# Side-chain replacements in a minibinder for a Dictyoglomus sigma factor

The starting design was a helical minibinder of 68 residues, modeled against a mostly helical surface of the Dictyoglomus RNA polymerase sigma-24 subunit (ECF subfamily).

Target sequence: MSDIISYFQVYGEKIYRYLRKLLREEEAAKDILQETFLRAMKTNIEEKTAKNYLFRIAHNLAIDYLEERNRFLDLDTEDKDEYDPEEIIEKKDIWKLLSPLEKSILILYYQEGYSYEEISEKLNIPLNTLKSHIYRAKKKIYNYLKEEK

Starting binder sequence: DPEVSQAEYDFADTVDRAIARATPRQRRGIKQAVRSLLAEVDTTKSTDPSEIVAMIQRHQREVLRAAQ

Folding the sequences together gives this model.
């Protein structure tokens, strides 16, 4: 069976786990997984490319969601009246320093074990661009840890 | 399987049409019907195309009901 239902049965949990790690928000991960498969249901997908195609849809939706969420956070941080202890904790969260794309690449590389070449194919970005994103992400992490001392 | 693929397309198209005109309350109901389909897909062991089509169509009717 080479329909979307069967691909969901095989890849759904893996995509969901990826989304949960990236978004750190369970309901958004469920919504984006749902949208991923709805979009896929309207296309004809070859079995050999189904995994990467589904991941690409999920990735793009998640990045769009995170960029929207980050704009709201930026607006909130300009408000002097919001010295919330949870906000202070979030500023110490290294994960918040990274762009949505940087988060995705780091999860795929370090936690899911994909090679640079595999990530380049999955996300449809040039290998040199991918390496640049990794370099910038590592630099942000290093600078954050250095400043904490 | 072409019958399953057609049912999948029809389901997604029905959701798109329903969402486009939905109130917030209707949208919540439509989302729940879609989530219900995916939950059943996750637990089903059947590979019979007619059973899968029936499952999809059952949830499609739930989408339409939520959109009323």
């Amino acid at each position: 069976m080479s329909d979307i239902i069967s691909y969901f049965q095989v890849y759904g949990e893996k995509i969901y786990r990826y989304l949960r790690k990236l978004l750190r928000e369970e309901e958004a991960a469920k919504d984006i997984l749902q949208e991923t498969f709805l979009r896929a249901m309207k296309t004809n997908i070859e079995e050999k490319t189904a995994k990467n195609y589904l991941f690409r849809i999920a990735h793009n939706l998640a990045i769009d969601y995170l960029e929207e969420r980050n704009r709201f956070l930026d607006l909130d941080t300009e408000d002097k009246d919001e010295y919330d202890p949870e906000e202070i904790i979030e500023k110490k969260d290294i994960w918040k320093l990274l762009s949505p794309l940087e988060k995705s690449i780091l999860i795929l590389y370090y936690q899911e074990g994909y090679s640079y070449e595999e990530i380049s194919e999955k996300l449809n970005i040039p290998l040199n661009t991918l390496k640049s994103h990794i370099y910038r992400a590592k630099k942000k992490i290093y600078n954050y840890l250095k400043e904490e001392k | 399987d072409p019958e399953v693929s057609q049912a999948e397309y029809d389901f997604a198209d029905t959701v798109d049409r329903a969402i486009a005109r939905a109130t917030p309350r209707q949208r919540r109901g439509i989302k729940q019907a879609v989530r219900s389909l995916l939950a059943e897909v996750d637990t089903t062991k059947s590979t019979d195309p007619s059973e899968i089509v029936a499952m999809i169509q059952r949830h499609q009717r739930e989408v339409l009901r939520a959109a009323q």

Binder helix 1 gathered F11, A12 and V15 around target L38, while its D13 and D16 formed salt bridges with target K42. Helix 2 reached from target E27 and D31, past Q34, to I5, F8 and Q9. Helix 3 rested its I56 on target I5.

All structures and binding effects described here are computed estimates, and none has been tested experimentally. Each design was made from the best one so far, called the reference, and compared with it.

## 1. R35L

The R35L variant showed poorer predicted binding than the starting design. In helix 2, R35 had formed salt bridges with target E27 and D31 and leaned on target K30. Leucine cannot pair with those acids and may have been ill suited to such charged surroundings, although the variant gave no reliable pose to confirm this.

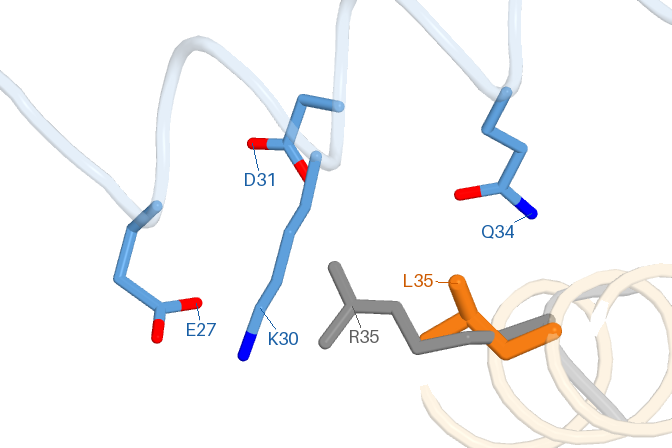
R35L beside target E27, K30, D31 and Q34, with the old side chain gray, the new one orange and target residues blue. These views use one predicted model apiece and draw its polar contacts as dashes; the text goes by what most predictions agree on, which may be fewer bonds.

## 2. F11W

The binder with F11W was expected to bind far less avidly than the reference. F11, in helix 1, had lain against target L38. The tryptophan variant could not be placed with confidence, so it is only an inference that the larger ring overfilled a space suited to phenylalanine.

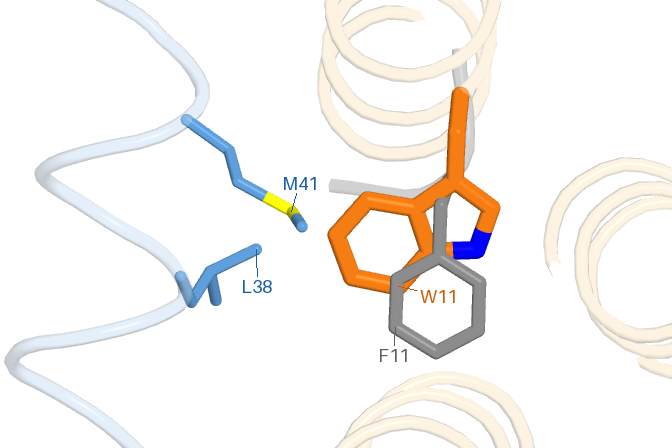
F11W with target L38 and M41.

## 3. K31R

Predicted affinity after K31R stood about level with that of the reference. This helix 2 residue hydrogen-bonded to target Q34 through its backbone, which arginine did just as lysine had. Elsewhere, binder V41 lost contact with target F8 at no evident cost. The replacement was not kept.

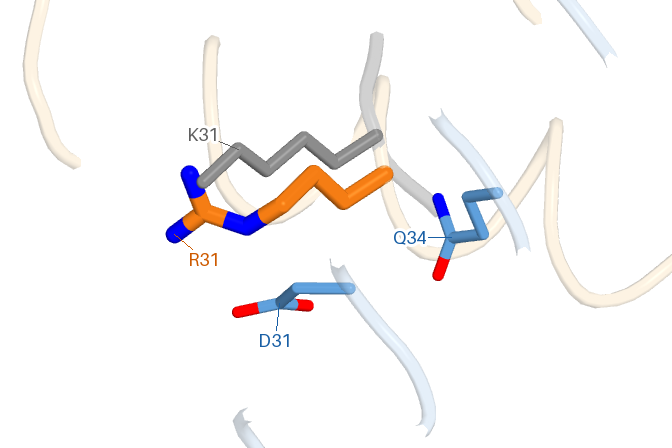
K31R with target D31 and Q34.

## 4. V41A

The V41A variant showed essentially unchanged binding in the model. Valine in helix 2 had touched target I5, F8 and Q9, whereas alanine retained only the I5 contact and the backbone hydrogen bond to Q9. Valine's extra bulk apparently added little, but without a gain the reference stayed as it was.

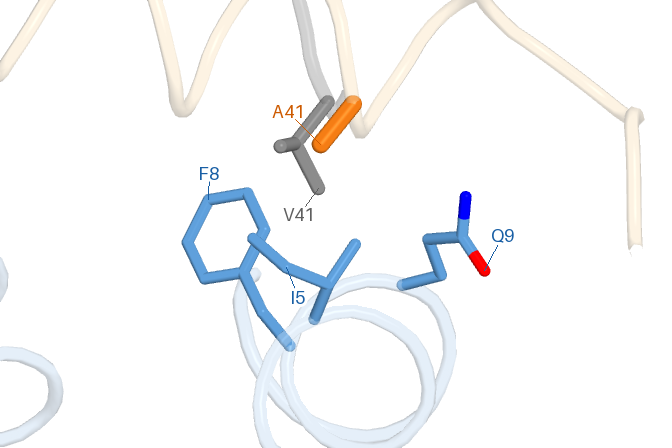
V41A with target I5, F8 and Q9.

## 5. V34M

The binder with V34M was predicted to bind less avidly than the reference. V34, in helix 2, had nestled against target Q34 and L38. The longer, more flexible methionine may have fitted poorly there, but no dependable arrangement emerged to show how.

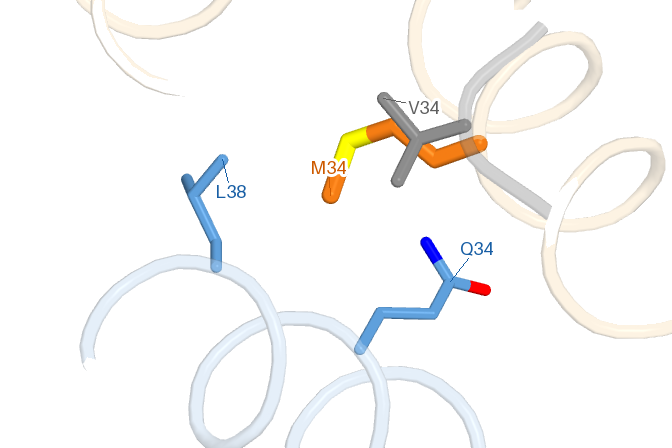
V34M with target Q34 and L38.

## 6. S5R

Computed affinity after S5R stood above that of the reference. Serine, early in helix 1, had only grazed target D3. Arginine hydrogen-bonded to the backbone of target M41 and T43, and binder A12 gained contact with M41. Where a helix gives way to a loop, as the target's does here, backbone carbonyls are often free to accept hydrogen bonds, which probably suited this long donor. The design became the reference.

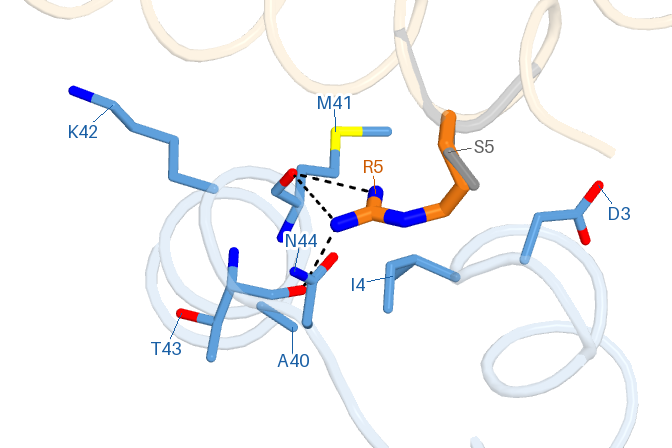
S5R with target D3, I4 and the stretch from A40 to N44.

## 7. D1F

The D1F variant showed about the same predicted binding as the new reference. D1, in the binder's N-terminal loop, had made no lasting target contact, and phenylalanine merely brushed target M1 and D3. The ring probably buried too little surface to matter, and it was not retained.

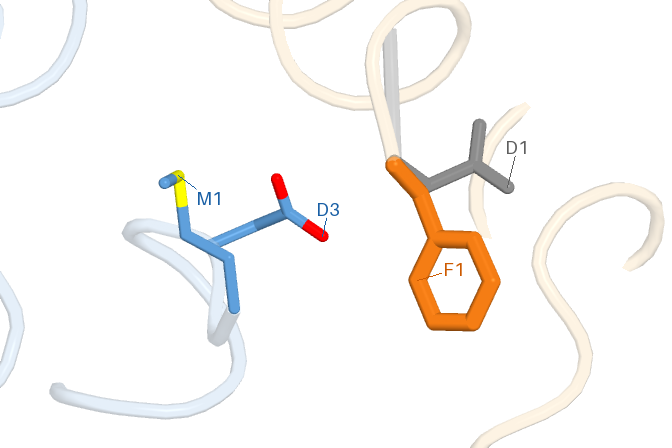
D1F with target M1 and D3.

## 8. E8L

The binder with E8L was expected to bind less avidly than the reference. E8, in helix 1, had sat near the like charge of target D3, but it also touched target D3, I4, I5 and M41 and hydrogen-bonded to the backbone of I4 and I5.

Leucine kept only the packing against I4 and M41. Binder R5 also lost its bond to target M41, while binder V4 and L37 parted from target D3 and F37, respectively. The glutamate's backbone bonds seem to have been worth more than relief from charge repulsion.

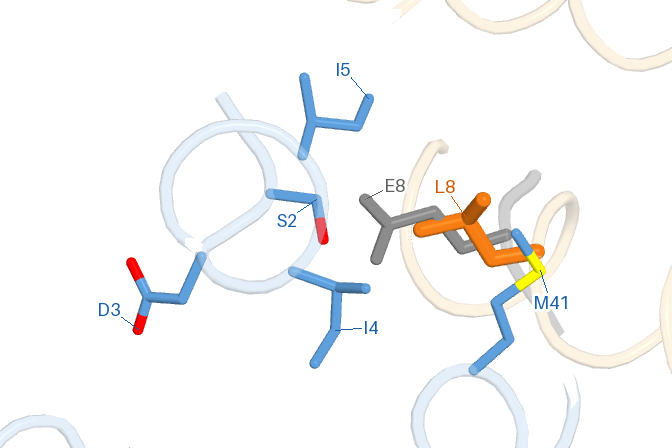
E8L with target S2, D3, I4, I5 and M41.

## 9. V41A with R5 present

Predicted affinity after V41A, this time made alongside S5R, stood above that of the reference. Alanine again gave up packing against target F8 and Q9 and kept I5. It also formed a backbone hydrogen bond to Q9 that valine lacked in this reference. Binder R5 gained contact with target I4, and binder D42 with target F8, while binder L37 and L38 left target F37.

The smaller side chain may have let the R5-bearing binder settle more favorably, which would explain why the same replacement had been neutral earlier. The reference now carried S5R and V41A.

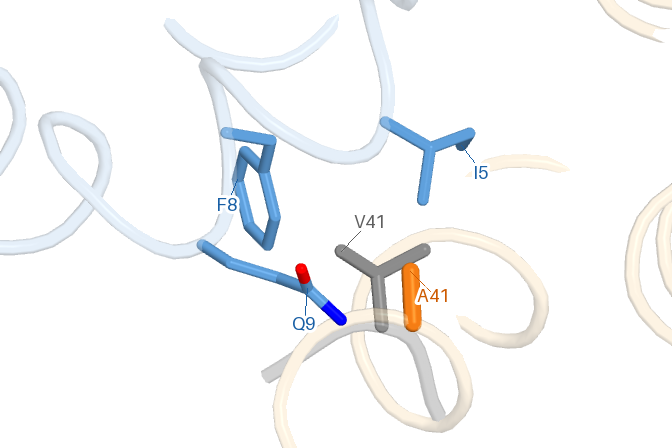
V41A with target I5, F8 and Q9.

## 10. I19R

The I19R variant showed better predicted binding than the reference. Isoleucine at this helix 1 position had made no consistent contact with the target, while arginine formed a salt bridge with target E35. Its length and positive charge apparently brought a nearby acid into the interface. I19R joined S5R and V41A in the reference.

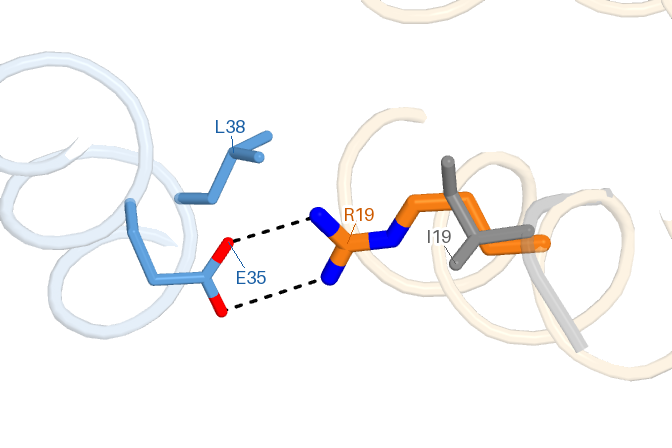
I19R with target E35 and L38.

## 11. R5E

The binder with R5E was predicted to bind less avidly than the reference. Arginine's packing against target I4 and its bonds to the backbone of target M41 and T43 gave way to faint contact with target S2 and N44. Glutamate cannot donate hydrogen bonds to carbonyls, and the original serine was presumably too short, so the position appeared to need both reach and a donor.

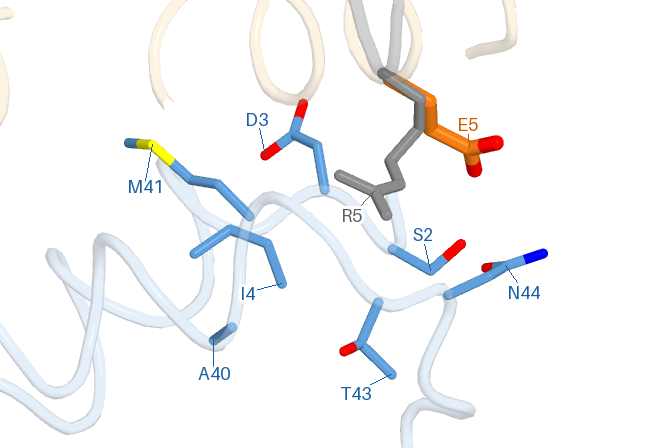
R5E with target residues including S2, I4, M41, T43 and N44.

## 12. R35H

Computed affinity after R35H stood roughly level with that of the reference. There, R35 had formed salt bridges with target E27 and D31, hydrogen-bonded to target Q34, and lain against both Q34 and the positively charged target K30. Histidine only skimmed Q34. Relief from repulsion by K30 may have offset the lost interactions. R35 stayed in the reference.

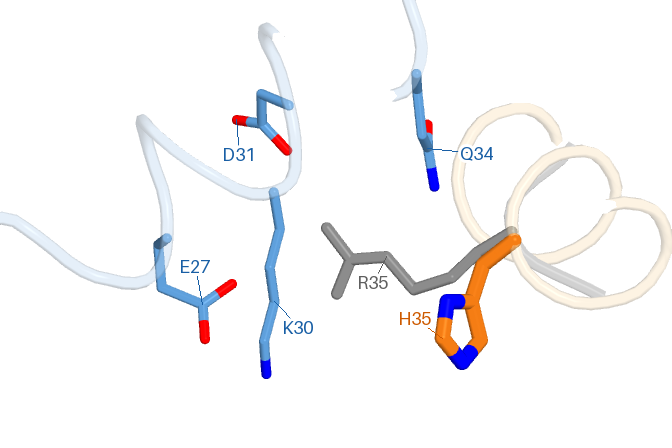
R35H with target E27, K30, D31 and Q34.

## 13. R35S

The R35S variant showed practically unchanged predicted binding and was not kept. Serine likewise gave up the salt bridges and scarcely reached target Q34, while binder L37 gained contact with target I5. The bridges therefore seemed dispensable in this reference. Leucine's earlier cost may have reflected its nonpolar character or the different binder sequence in which it was tried.

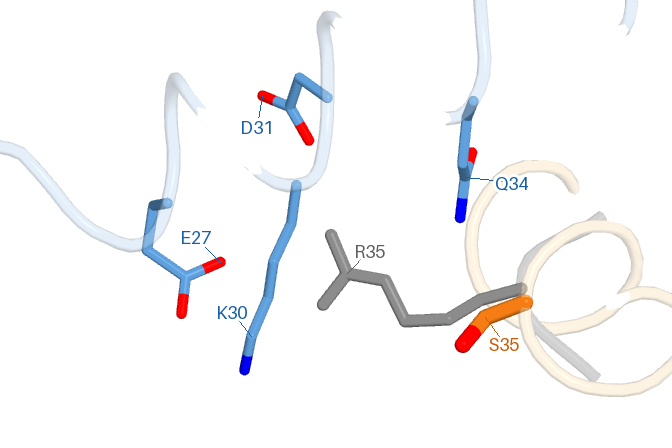
R35S with target E27, K30, D31 and Q34.

## 14. Y9S

The binder with Y9S was expected to bind less avidly than the reference. Y9, in helix 1, had rested against target K42, whereas serine made only glancing contact with target M41. Binder A12 lost its contact with M41, and a new hydrogen bond from binder R5 to target N44 did not compensate. The aromatic ring probably offered the lysine's long chain a surface that serine could not.

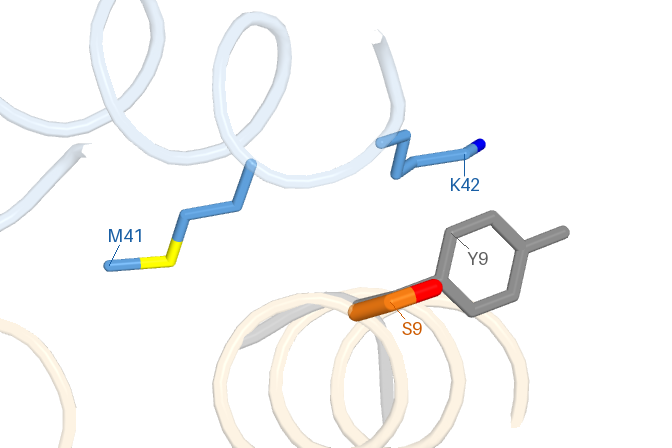
Y9S with target M41 and K42.

## 15. L38E

Predicted affinity after L38E stood below that of the reference. The binder's L38, in helix 2, had packed against target F8 and Q34. Glutamate touched these and target F37 too, but binder R35 lost its hold on Q34 and binder D42 lost contact with F8. Placing a carboxylate among aromatic rings likely carried a desolvation cost that the added contact could not repay.

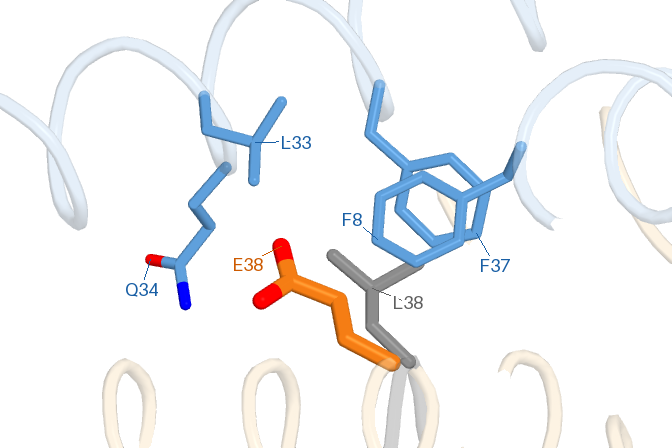
Binder L38E with target F8, L33, Q34 and F37.

## 16. E51R

The E51R variant showed no appreciable change in modeled binding. Neither glutamate nor arginine at this helix 3 position engaged the target steadily, which probably explains why even a charge reversal was tolerated. The reference kept E51.

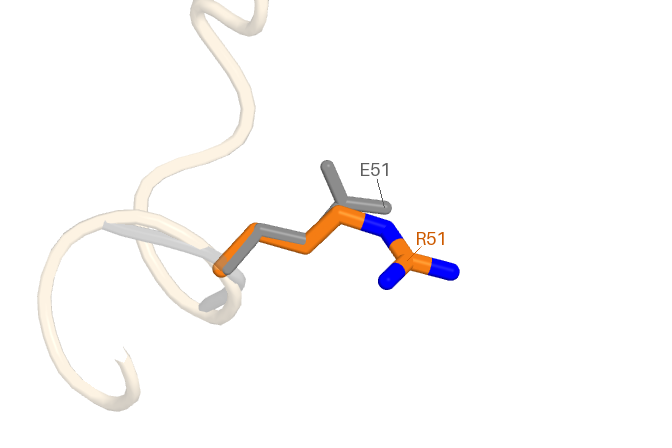
E51R, with no target residue near enough to be drawn.

## 17. V4A

The binder with V4A was predicted to bind about as avidly as the reference. Valine in helix 1 had leaned on target D3, which alanine hardly reached. A backbone hydrogen bond to target Q9 passed from binder T44 to S46, and binder I52 met target I5. These shifts may have balanced a minor loss of packing, and the replacement was not carried forward.

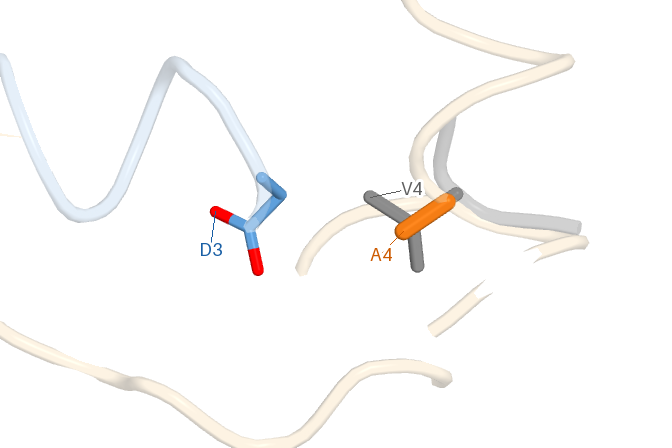
V4A with target D3.

## The resulting design and what the target favors

The best design overall was design 10, which combined S5R, I19R and V41A. Its predicted binding was far better than that of the starting design, and its interface was modeled with confidence.

Final binder sequence: DPEVRQAEYDFADTVDRARARATPRQRRGIKQAVRSLLAEADTTKSTDPSEIVAMIQRHQREVLRAAQ

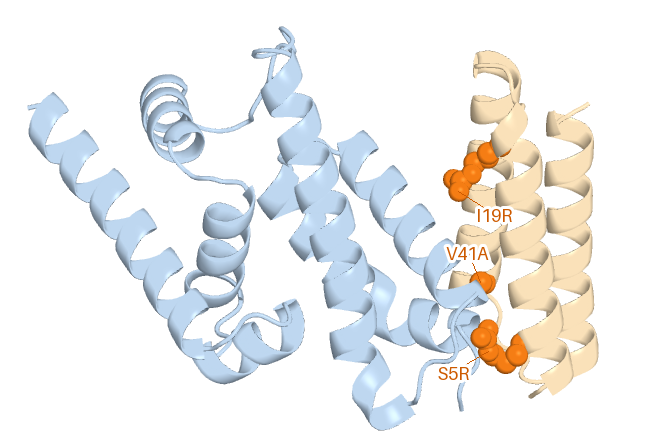
The whole final complex, with the target pale blue, the binder pale orange and the side chains that differ from the start as orange spheres.

The predictions favored a snug nonpolar center, with binder F11, A12, V15 and V34 around target L38, and the binder's own L38 against target F8 and Q34. Around this center they favored well-matched polar groups: binder R5 and E8 bonding to the target backbone, and R19 pairing with target E35. Target K42 was met by the ring of binder Y9 and by the acids D13 and D16, although those acids were never varied. A small alanine was preferred at binder position 41 once R5 was present.

The predictions argued against larger side chains at binder positions 11 and 34, an acid at 5 or 38, and removal of the glutamate at 8 or the ring at 9. Binder position 35 accepted the polar residues tried, while leucine there was unfavorable in the starting design. The replacements at binder positions 1, 4, 31 and 51 made little predicted difference.